# Nanobody replacements against a HopJ type III effector

The nanobody covered a patch of helices and loops on the HopJ type III effector protein from Marinobacter. This surface combined aliphatic side chains and prolines with polar residues and several acidic ones. All structures and binding outcomes described here were predicted by computation, and none was measured.

Target sequence: MNVNDALRIHLASLDGGHGDFGDTLALVERHFTYQPTGFHNGPEFNAAGENMGSCKVFGIAQYCSLNEADTLKLFAQHYQQVLDNPADESHANIRQFISTGWSGIRFENAPLRLRETPPEPDTREGTHS

Starting nanobody (VHH): DVQLVESGGGLVQAGGSLRLSCAASGFTGYVLGQYWGRQAPGKGREWVSGILGLRAIKAYAKSVKGRFTISRDNAKNTLYLQMNNLKPEDTALYYCARLVSGRGIKRYWGQGTQVTVSS

This is the structural model for those sequences.
Amino acid sequence: MNVNDALRIHLASLDGGHGDFGDTLALVERHFTYQPTGFHNGPEFNAAGENMGSCKVFGIAQYCSLNEADTLKLFAQHYQQVLDNPADESHANIRQFISTGWSGIRFENAPLRLRETPPEPDTREGTHS
Amino acid sequence: DVQLVESGGGLVQAGGSLRLSCAASGFTGYVLGQYWGRQAPGKGREWVSGILGLRAIKAYAKSVKGRFTISRDNAKNTLYLQMNNLKPEDTALYYCARLVSGRGIKRYWGQGTQVTVSS
């Protein structure tokens, strides 16, 4: 199954109230090798290795050409926390992306490299705990 | 020299409506969010409604959902709150606020406008 189809299935699951941010990260790991890189999000700079969850979400969403709304859904419960708490300062990368969208995102290097063959779920770690 | 100025408050009978305005000036940087909060006598501040980001994603506190509508006019740099079916428990000082990014997140407040709902 290609990553685009897997991502759309995951988005549909999130829309149905199933799945969480851990499932987003597992999807990224299944299809990509993560390559830590610095990235800009509007005026904010994230150094390589910082905010890896945001880096991975923006990476897969850009790879699959997701619009901004679907990209935000990939943050799952963290996006909901932003929506429920508009006056808070938590989840700065989510809040910034709501403001500046894709025009504010710039990676210094490619954050994700597509795997030639997606790994099967590791039987040692194959079930989400 | 940043400024947020609220207007449109007043005395209204229960079931009535008011429209609040918040004029902003002097802001630079990226606006992460714009919101209305309120503070009733003897109570802490609570957020009421907000607009997030470029898509104008709107959020409402449970107590006002369906009765209040937030909007903005970017050309006038003004935030609005349409308050319908007002209740005595909506009585509070209403203030607008902005979250702005640049080097860190900064929050700015207006001085507020009083809304008093009589039974």
């Amino acid at each position: 199954m290609n990553v685009n189809d897997a991502l759309r299935i995951h988005l549909a699951s999130l829309d149905g109230g199933h799945g969480d941010f851990g499932d987003t990260l597992a999807l990224v790991e299944r299809h990509f090798t993560y390559q830590p890189t610095g990235f800009h999000n509007g005026p904010e700079f994230n150094a390589a290795g910082e905010n890896m969850g945001s880096c991975k979400v923006f990476g897969i969403a850009q790879y699959c050409s997701l619009n901004e709304a679907d990209t935000l859904k990939l943050f799952a419960q963290h996006y909901q926390q932003v929506l429920d708490n508009p006056a808070d300062e938590s989840h700065a990368n989510i809040r910034q992306f709501i403001s500046t969208g894709w025009s504010g995102i710039r990676f210094e290097n490619a954050p994700l490299r597509l795997r030639e063959t997606p790994p099967e779920p590791d039987t040692r770690e194959g079930t989400h705990s | 020299d940043v400024q947020l100025v609220e207007s449109g408050g007043g005395l209204v009978q229960a079931g009535g409506s008011l429209r609040l305005s918040c004029a902003a000036s002097g802001f630079t940087g990226y606006v992460l969010g714009q919101y209305w909060g309120r503070q009733a006598p003897g109570k802490g501040r609570e957020w009421v409604s907000g607009i997030l980001g470029l898509r104008a994603i709107k959020a409402y506190a449970k107590s006002v959902k369906g009765r209040f509508t937030i909007s903005r006019d970017n050309a006038k740099n003004t935030l609005y709150l349409q308050m319908n079916n007002l209740k005595p428990e909506d009585t509070a000082l209403y203030y607008c606020a902005r979250l702005v990014s640049g080097r860190g997140i900064k929050r700015y407040w207006g001085q507020g406008t009083q809304v008093t709902v009589s039974s």

Residues are numbered sequentially along each chain, not by an antibody scheme. Each mutant was built on the current lead, initially the starting nanobody, and compared with it.

## S101R

In the binder's CDR3, S101 hydrogen-bonded to target Q96. Replacing it with arginine was expected to reduce affinity greatly. The mutant could not be placed reliably on the target, which suggested that a long, charged side chain did not fit where serine had sat.

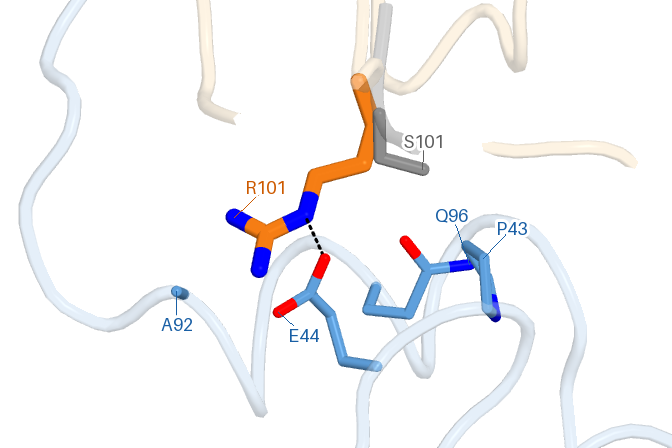
Binder S101R near target P43, E44, A92 and Q96, with the old side chain gray, the new one orange and target residues blue. The close-ups each come from a single predicted structure, whose polar contacts are dashed; the description keeps to bonds found in a majority of the models.

## Y30E + S101Y

These replacements changed CDR1 Y30, which rested against target P43 and T100, and binder S101, the partner of target Q96. Much weaker binding was predicted, and no dependable complex emerged. Tyrosine may have crowded position 101, but its effect could not be separated from that of the new glutamate.

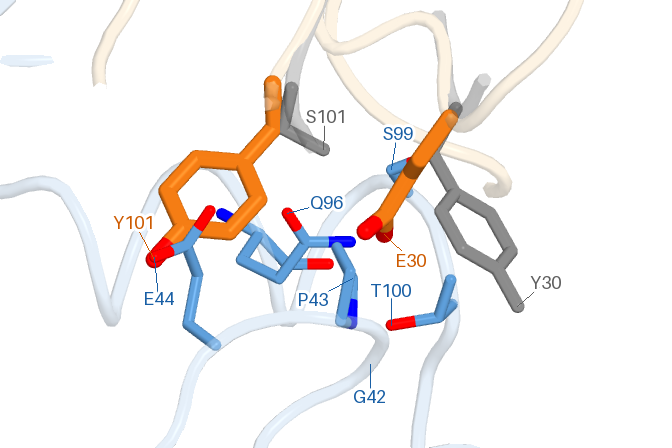
Y30E + S101Y overlaid on the lead's pose, near target P43, E44, Q96 and T100.

## S101H + R107L

CDR3 R107 formed a salt bridge with target E89 and a hydrogen bond to the backbone of target A87. It became leucine, while binder S101, bonded to target Q96, became histidine. The mutant was predicted to bind far more weakly, with an uncertain pose. Leucine could supply neither polar interaction of arginine, and histidine may have been too large.

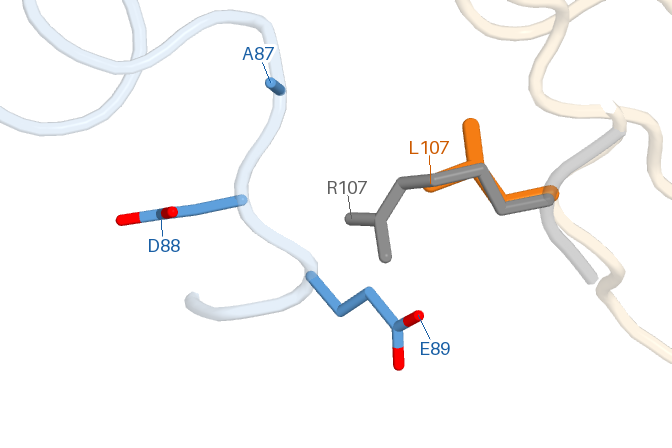
R107L overlaid on the lead's pose, beside target A87, D88 and E89.

## R55L + S101R

CDR2 R55, salt-bridged to target E68, was replaced along with the serine facing target Q96. A large drop in affinity was expected, and the binding geometry was unresolved. Because S101R alone had done similar damage, the result said little about the value of the salt bridge.

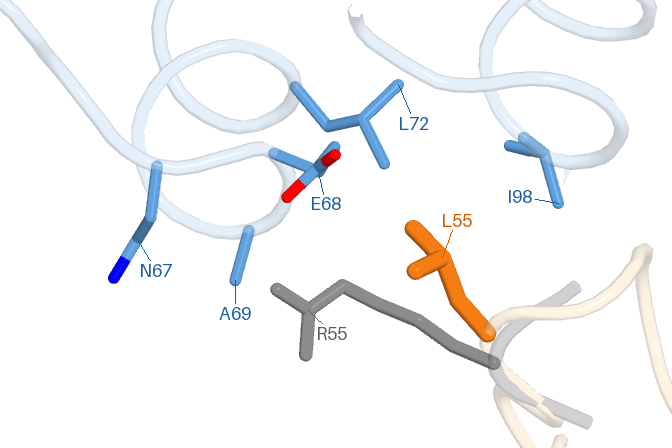
R55L among target E68, A69, L72 and I98.

## R107N

Here binder R107, which engaged target E89 and the A87 backbone, was changed alone. Asparagine was expected to reduce affinity sharply, and no trustworthy pose was obtained. Although polar, it probably lacked the reach and positive charge needed at this acidic loop.

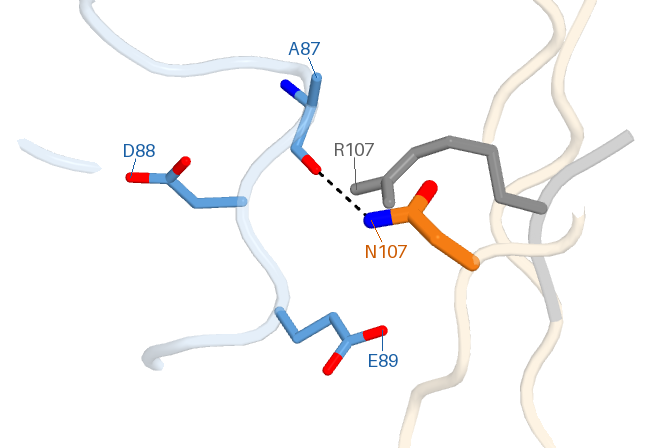
R107N beside target A87, D88 and E89.

## Y30R + Y35N

Two CDR1 tyrosines were replaced: Y30, against target P43 and T100, and Y35, against target A87. The prediction was for much weaker binding, without a well-defined complex. Both replacements put strongly polar groups at partly nonpolar contacts, so either could have been responsible.

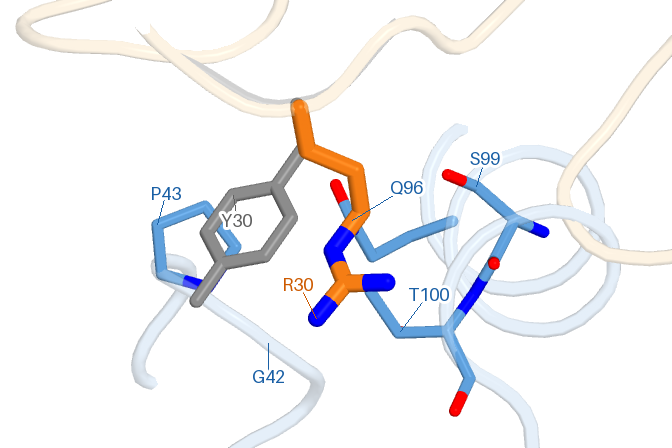
Y30R overlaid on the lead's pose, near target P43, Q96, S99 and T100.

## I57L

CDR2 I57 lay against I98 in a target helix. With its isomer leucine, the nanobody was predicted to bind far more weakly and had no reliable placement. The different branching may have mattered, but the contacts did not explain so large an effect.

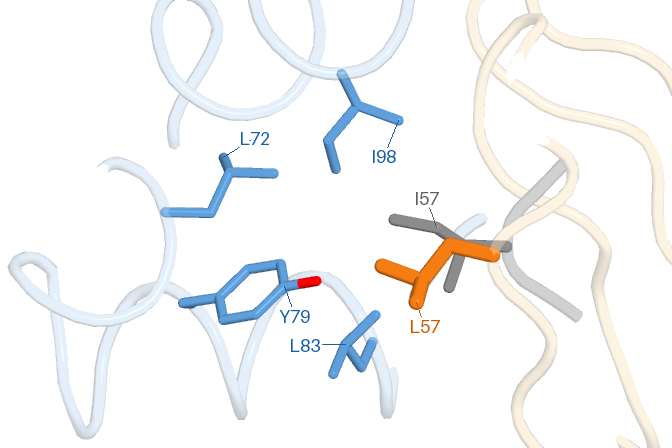
I57L among target L72, Y79, L83 and I98.

## Y30I

Binder Y30, whose ring met target P43 and T100, became isoleucine. This replacement was expected to enhance affinity, and the mutant became the current lead.

I30 kept the contact with target P43 but not T100. Elsewhere, binder W47, I57 and A59 gained packing against target A87, L83 and P86, respectively, while binder L99 lost its contact with target A87. The smaller hydrophobic side chain may have let the whole nanobody settle more favorably.

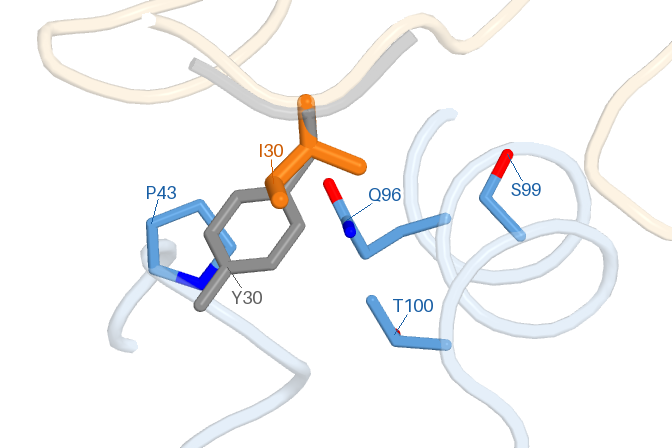
Y30I near target P43, Q96, S99 and T100.

## Y35M + G104H

CDR1 Y35 contacted target A87, whereas CDR3 G104 only grazed target E44. Together, methionine and histidine were expected to reduce affinity greatly, and the pose became uncertain. Loss of the aromatic ring, added bulk in CDR3 or both may have been the cause.

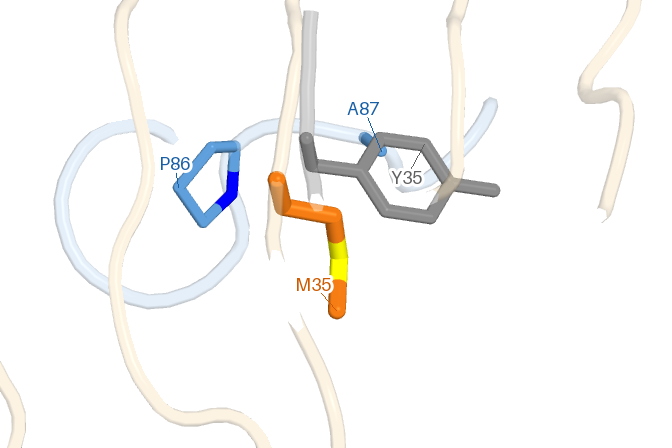
Y35M beside target P86 and A87.

## A56G + R103G

CDR2 A56 had no consistent contact with the target, and CDR3 R103 only brushed target E44. The double glycine mutant was predicted to bind more tightly, so both replacements joined Y30I in the current lead.

G56 still made no lasting contact, but the backbones of binder G103 and G104 now hydrogen-bonded to target E44. Binder R55 also gained a hydrogen bond to the backbone of target I98. Glycine tolerates unusual backbone angles and may have helped both loops turn toward their partners, though neither replacement was tested alone.

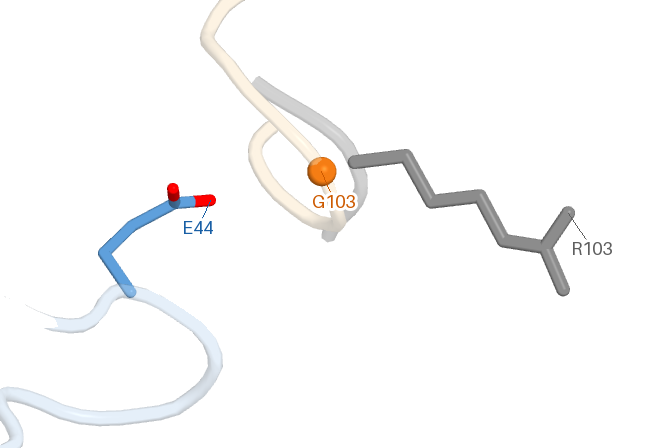
R103G beside target E44.

## G104D

Binder G104, now bonded through its backbone to target E44, was changed to aspartate. Far weaker binding was predicted. D104 made no stable target contact, binder S101 and G102 lost their interactions with E44, and binder R55 lost its hydrogen bond to target I98. Charge repulsion probably compounded the cost of removing a flexible glycine.

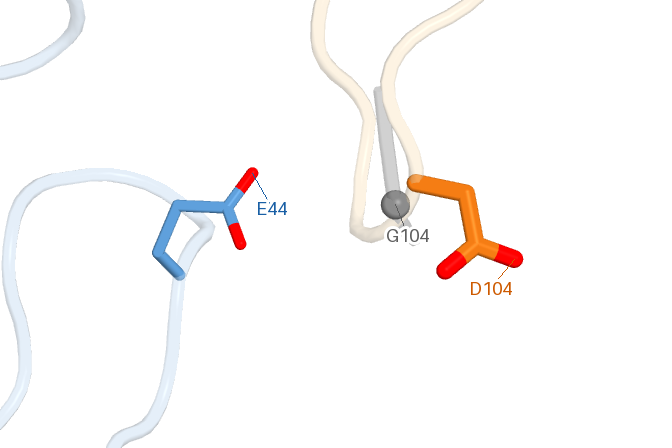
G104D beside target E44.

## G53D

CDR2 G53 made only glancing contact with target I98 and S99. Aspartate here was expected to reduce affinity severely, and no credible complex was modelled. There may have been no room for a side chain, particularly a charged one next to the nonpolar I98.

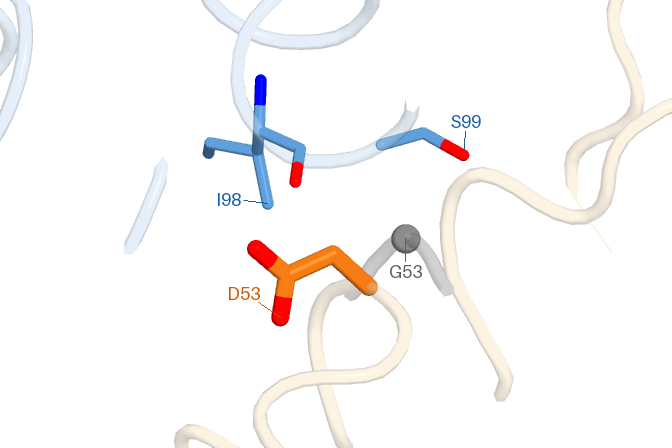
G53D near target I98 and S99.

## G104A

Alanine added just a methyl group to binder G104, a backbone partner of target E44. The mutant was predicted to bind more weakly, though the loss was smaller than with aspartate.

A104 scarcely reached E44, and binder G102 lost its hydrogen bond to that residue, while binder S101 exchanged packing against it for a hydrogen bond. Since even a neutral side chain was unfavorable, the loop's shape appeared to depend on glycine.

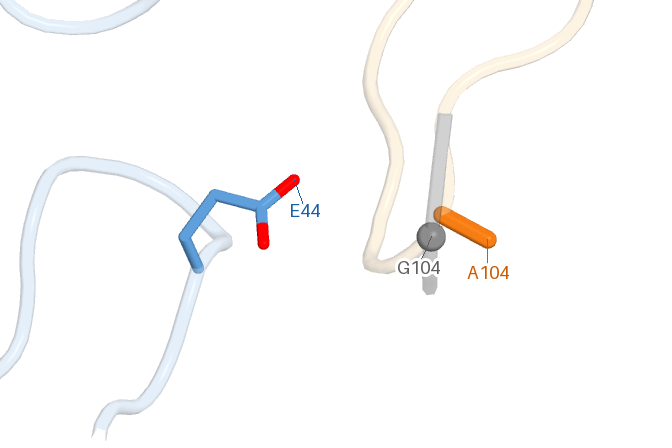
G104A next to target E44.

## S101K

In the current lead, binder S101 lay against target E44 as well as bonding to target Q96. Lysine was expected to reduce affinity greatly and left the pose undetermined. Its charge might have complemented E44, but as with arginine, size seemed to matter more.

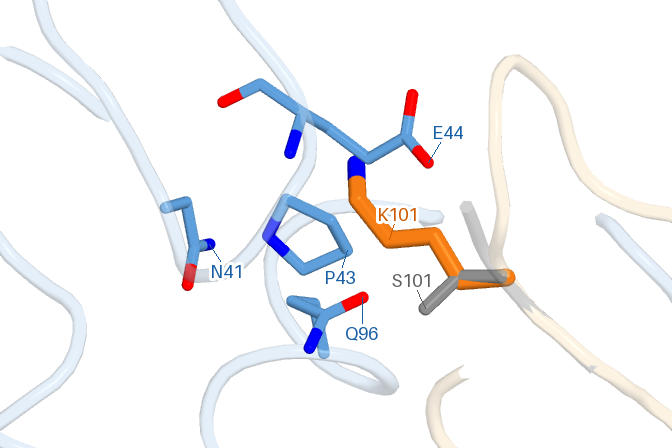
S101K overlaid on the lead's pose, near target N41, P43, E44 and Q96.

## Y35L + L54Q

CDR1 Y35 touched target A87, while CDR2 L54 met target S99 through packing and a backbone hydrogen bond. Replacing both left predicted affinity essentially unchanged, and the current lead was retained.

L35 contacted target P86 as well as A87, and Q54 stayed against S99 without the hydrogen bond. Both replacements may have been tolerated, or a gain at one may have offset a loss at the other.

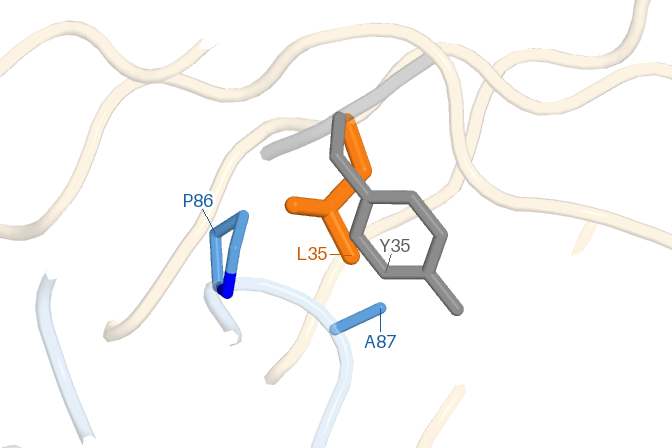
Y35L beside target P86 and A87.

## G33A

CDR1 G33 had no persistent contact with the target. The alanine mutant was predicted to bind more tightly and was carried forward as the current lead.

A33 made only marginal contact with target P86, and binder R55 lost its hydrogen bond to the target I98 backbone, so the contacts did not account for the gain. Alanine may have stiffened the loop or filled a small gap.

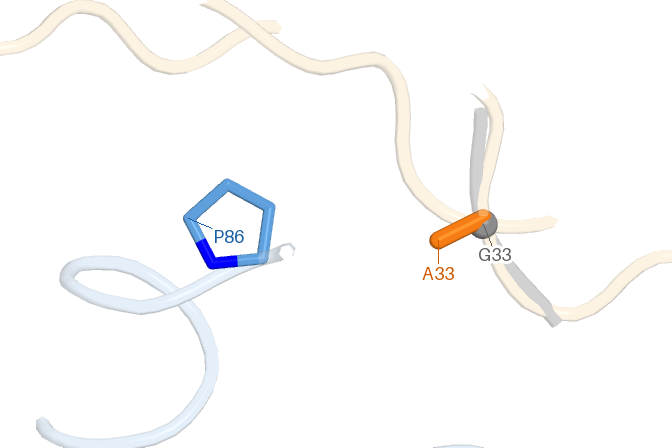
G33A near target P86.

## S101L + R107Y

Both replacements fell in CDR3, where S101 met target E44 and Q96, and R107 held target A87 and E89. Affinity was expected to fall steeply, and no reliable arrangement was found. Leucine removed a small hydrogen-bonding group and tyrosine removed a positive charge, either of which could have been costly.

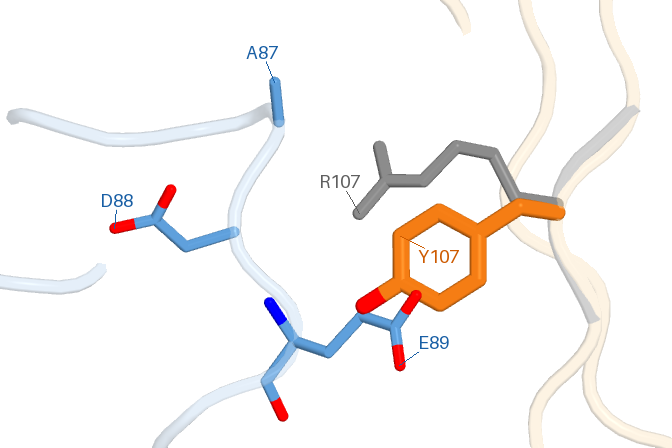
R107Y overlaid on the lead's pose, beside target A87, D88 and E89.

## L32S

CDR1 L32 leaned on target Q96. With serine in its place, the nanobody was predicted to bind much more weakly.

S32 only skimmed target R95 and S99. Binder W47 gained contact with target D84, but binder S101 and G102 lost their interactions with target E44. Leucine's bulk probably both covered the target helix and helped position CDR3.

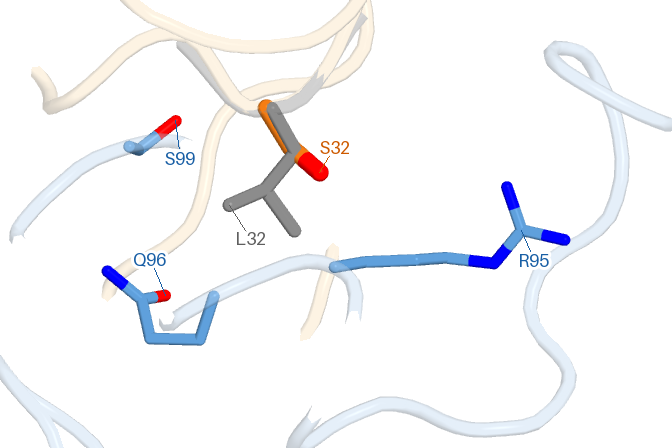
L32S near target R95, Q96 and S99.

## Y30I + G33A + A56G + R103G

The best design of the series carried these four replacements. It was predicted to bind far more tightly than the starting nanobody, with a confidently modelled interface.

Final sequence: DVQLVESGGGLVQAGGSLRLSCAASGFTGIVLAQYWGRQAPGKGREWVSGILGLRGIKAYAKSVKGRFTISRDNAKNTLYLQMNNLKPEDTALYYCARLVSGGGIKRYWGQGTQVTVSS

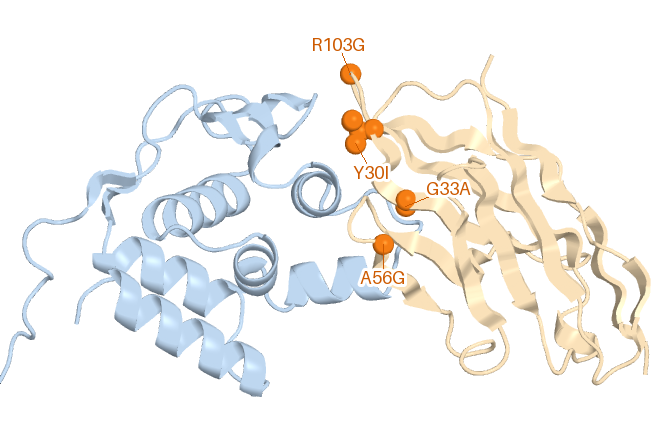
The final complex, with the target pale blue, the binder pale orange and side chains that differ from the start as orange spheres.

## What this target wants from a binder

The predictions favored nonpolar cover for target V82, L83, P86, A87 and I98, supplied by binder Y35, W47, L52, I57, A59 and L99. In CDR1, they preferred isoleucine to tyrosine at 30, against target P43, leucine to serine at 32, against target Q96, and alanine to glycine at 33. Binder positions 35 and 54 accepted leucine and glutamine as a pair.

The favored polar contacts depended on both reach and economy of space. Binder R107 bridged to target E89, and binder R55 to target E68, although R55 was never changed alone. The small binder S101 bonded to target Q96, the binder V31 backbone to target S99, and the backbone of binder glycines 102 to 104 to target E44.

The predictions argued against larger residues at binder position 101, giving up glycine at 104 or arginine at 107, and placing aspartate at 53 or even leucine at 57. Overall, they favored well-fitted hydrophobic side chains on the nonpolar patch, a long positive side chain toward target E89 and a glycine-rich backbone around target E44.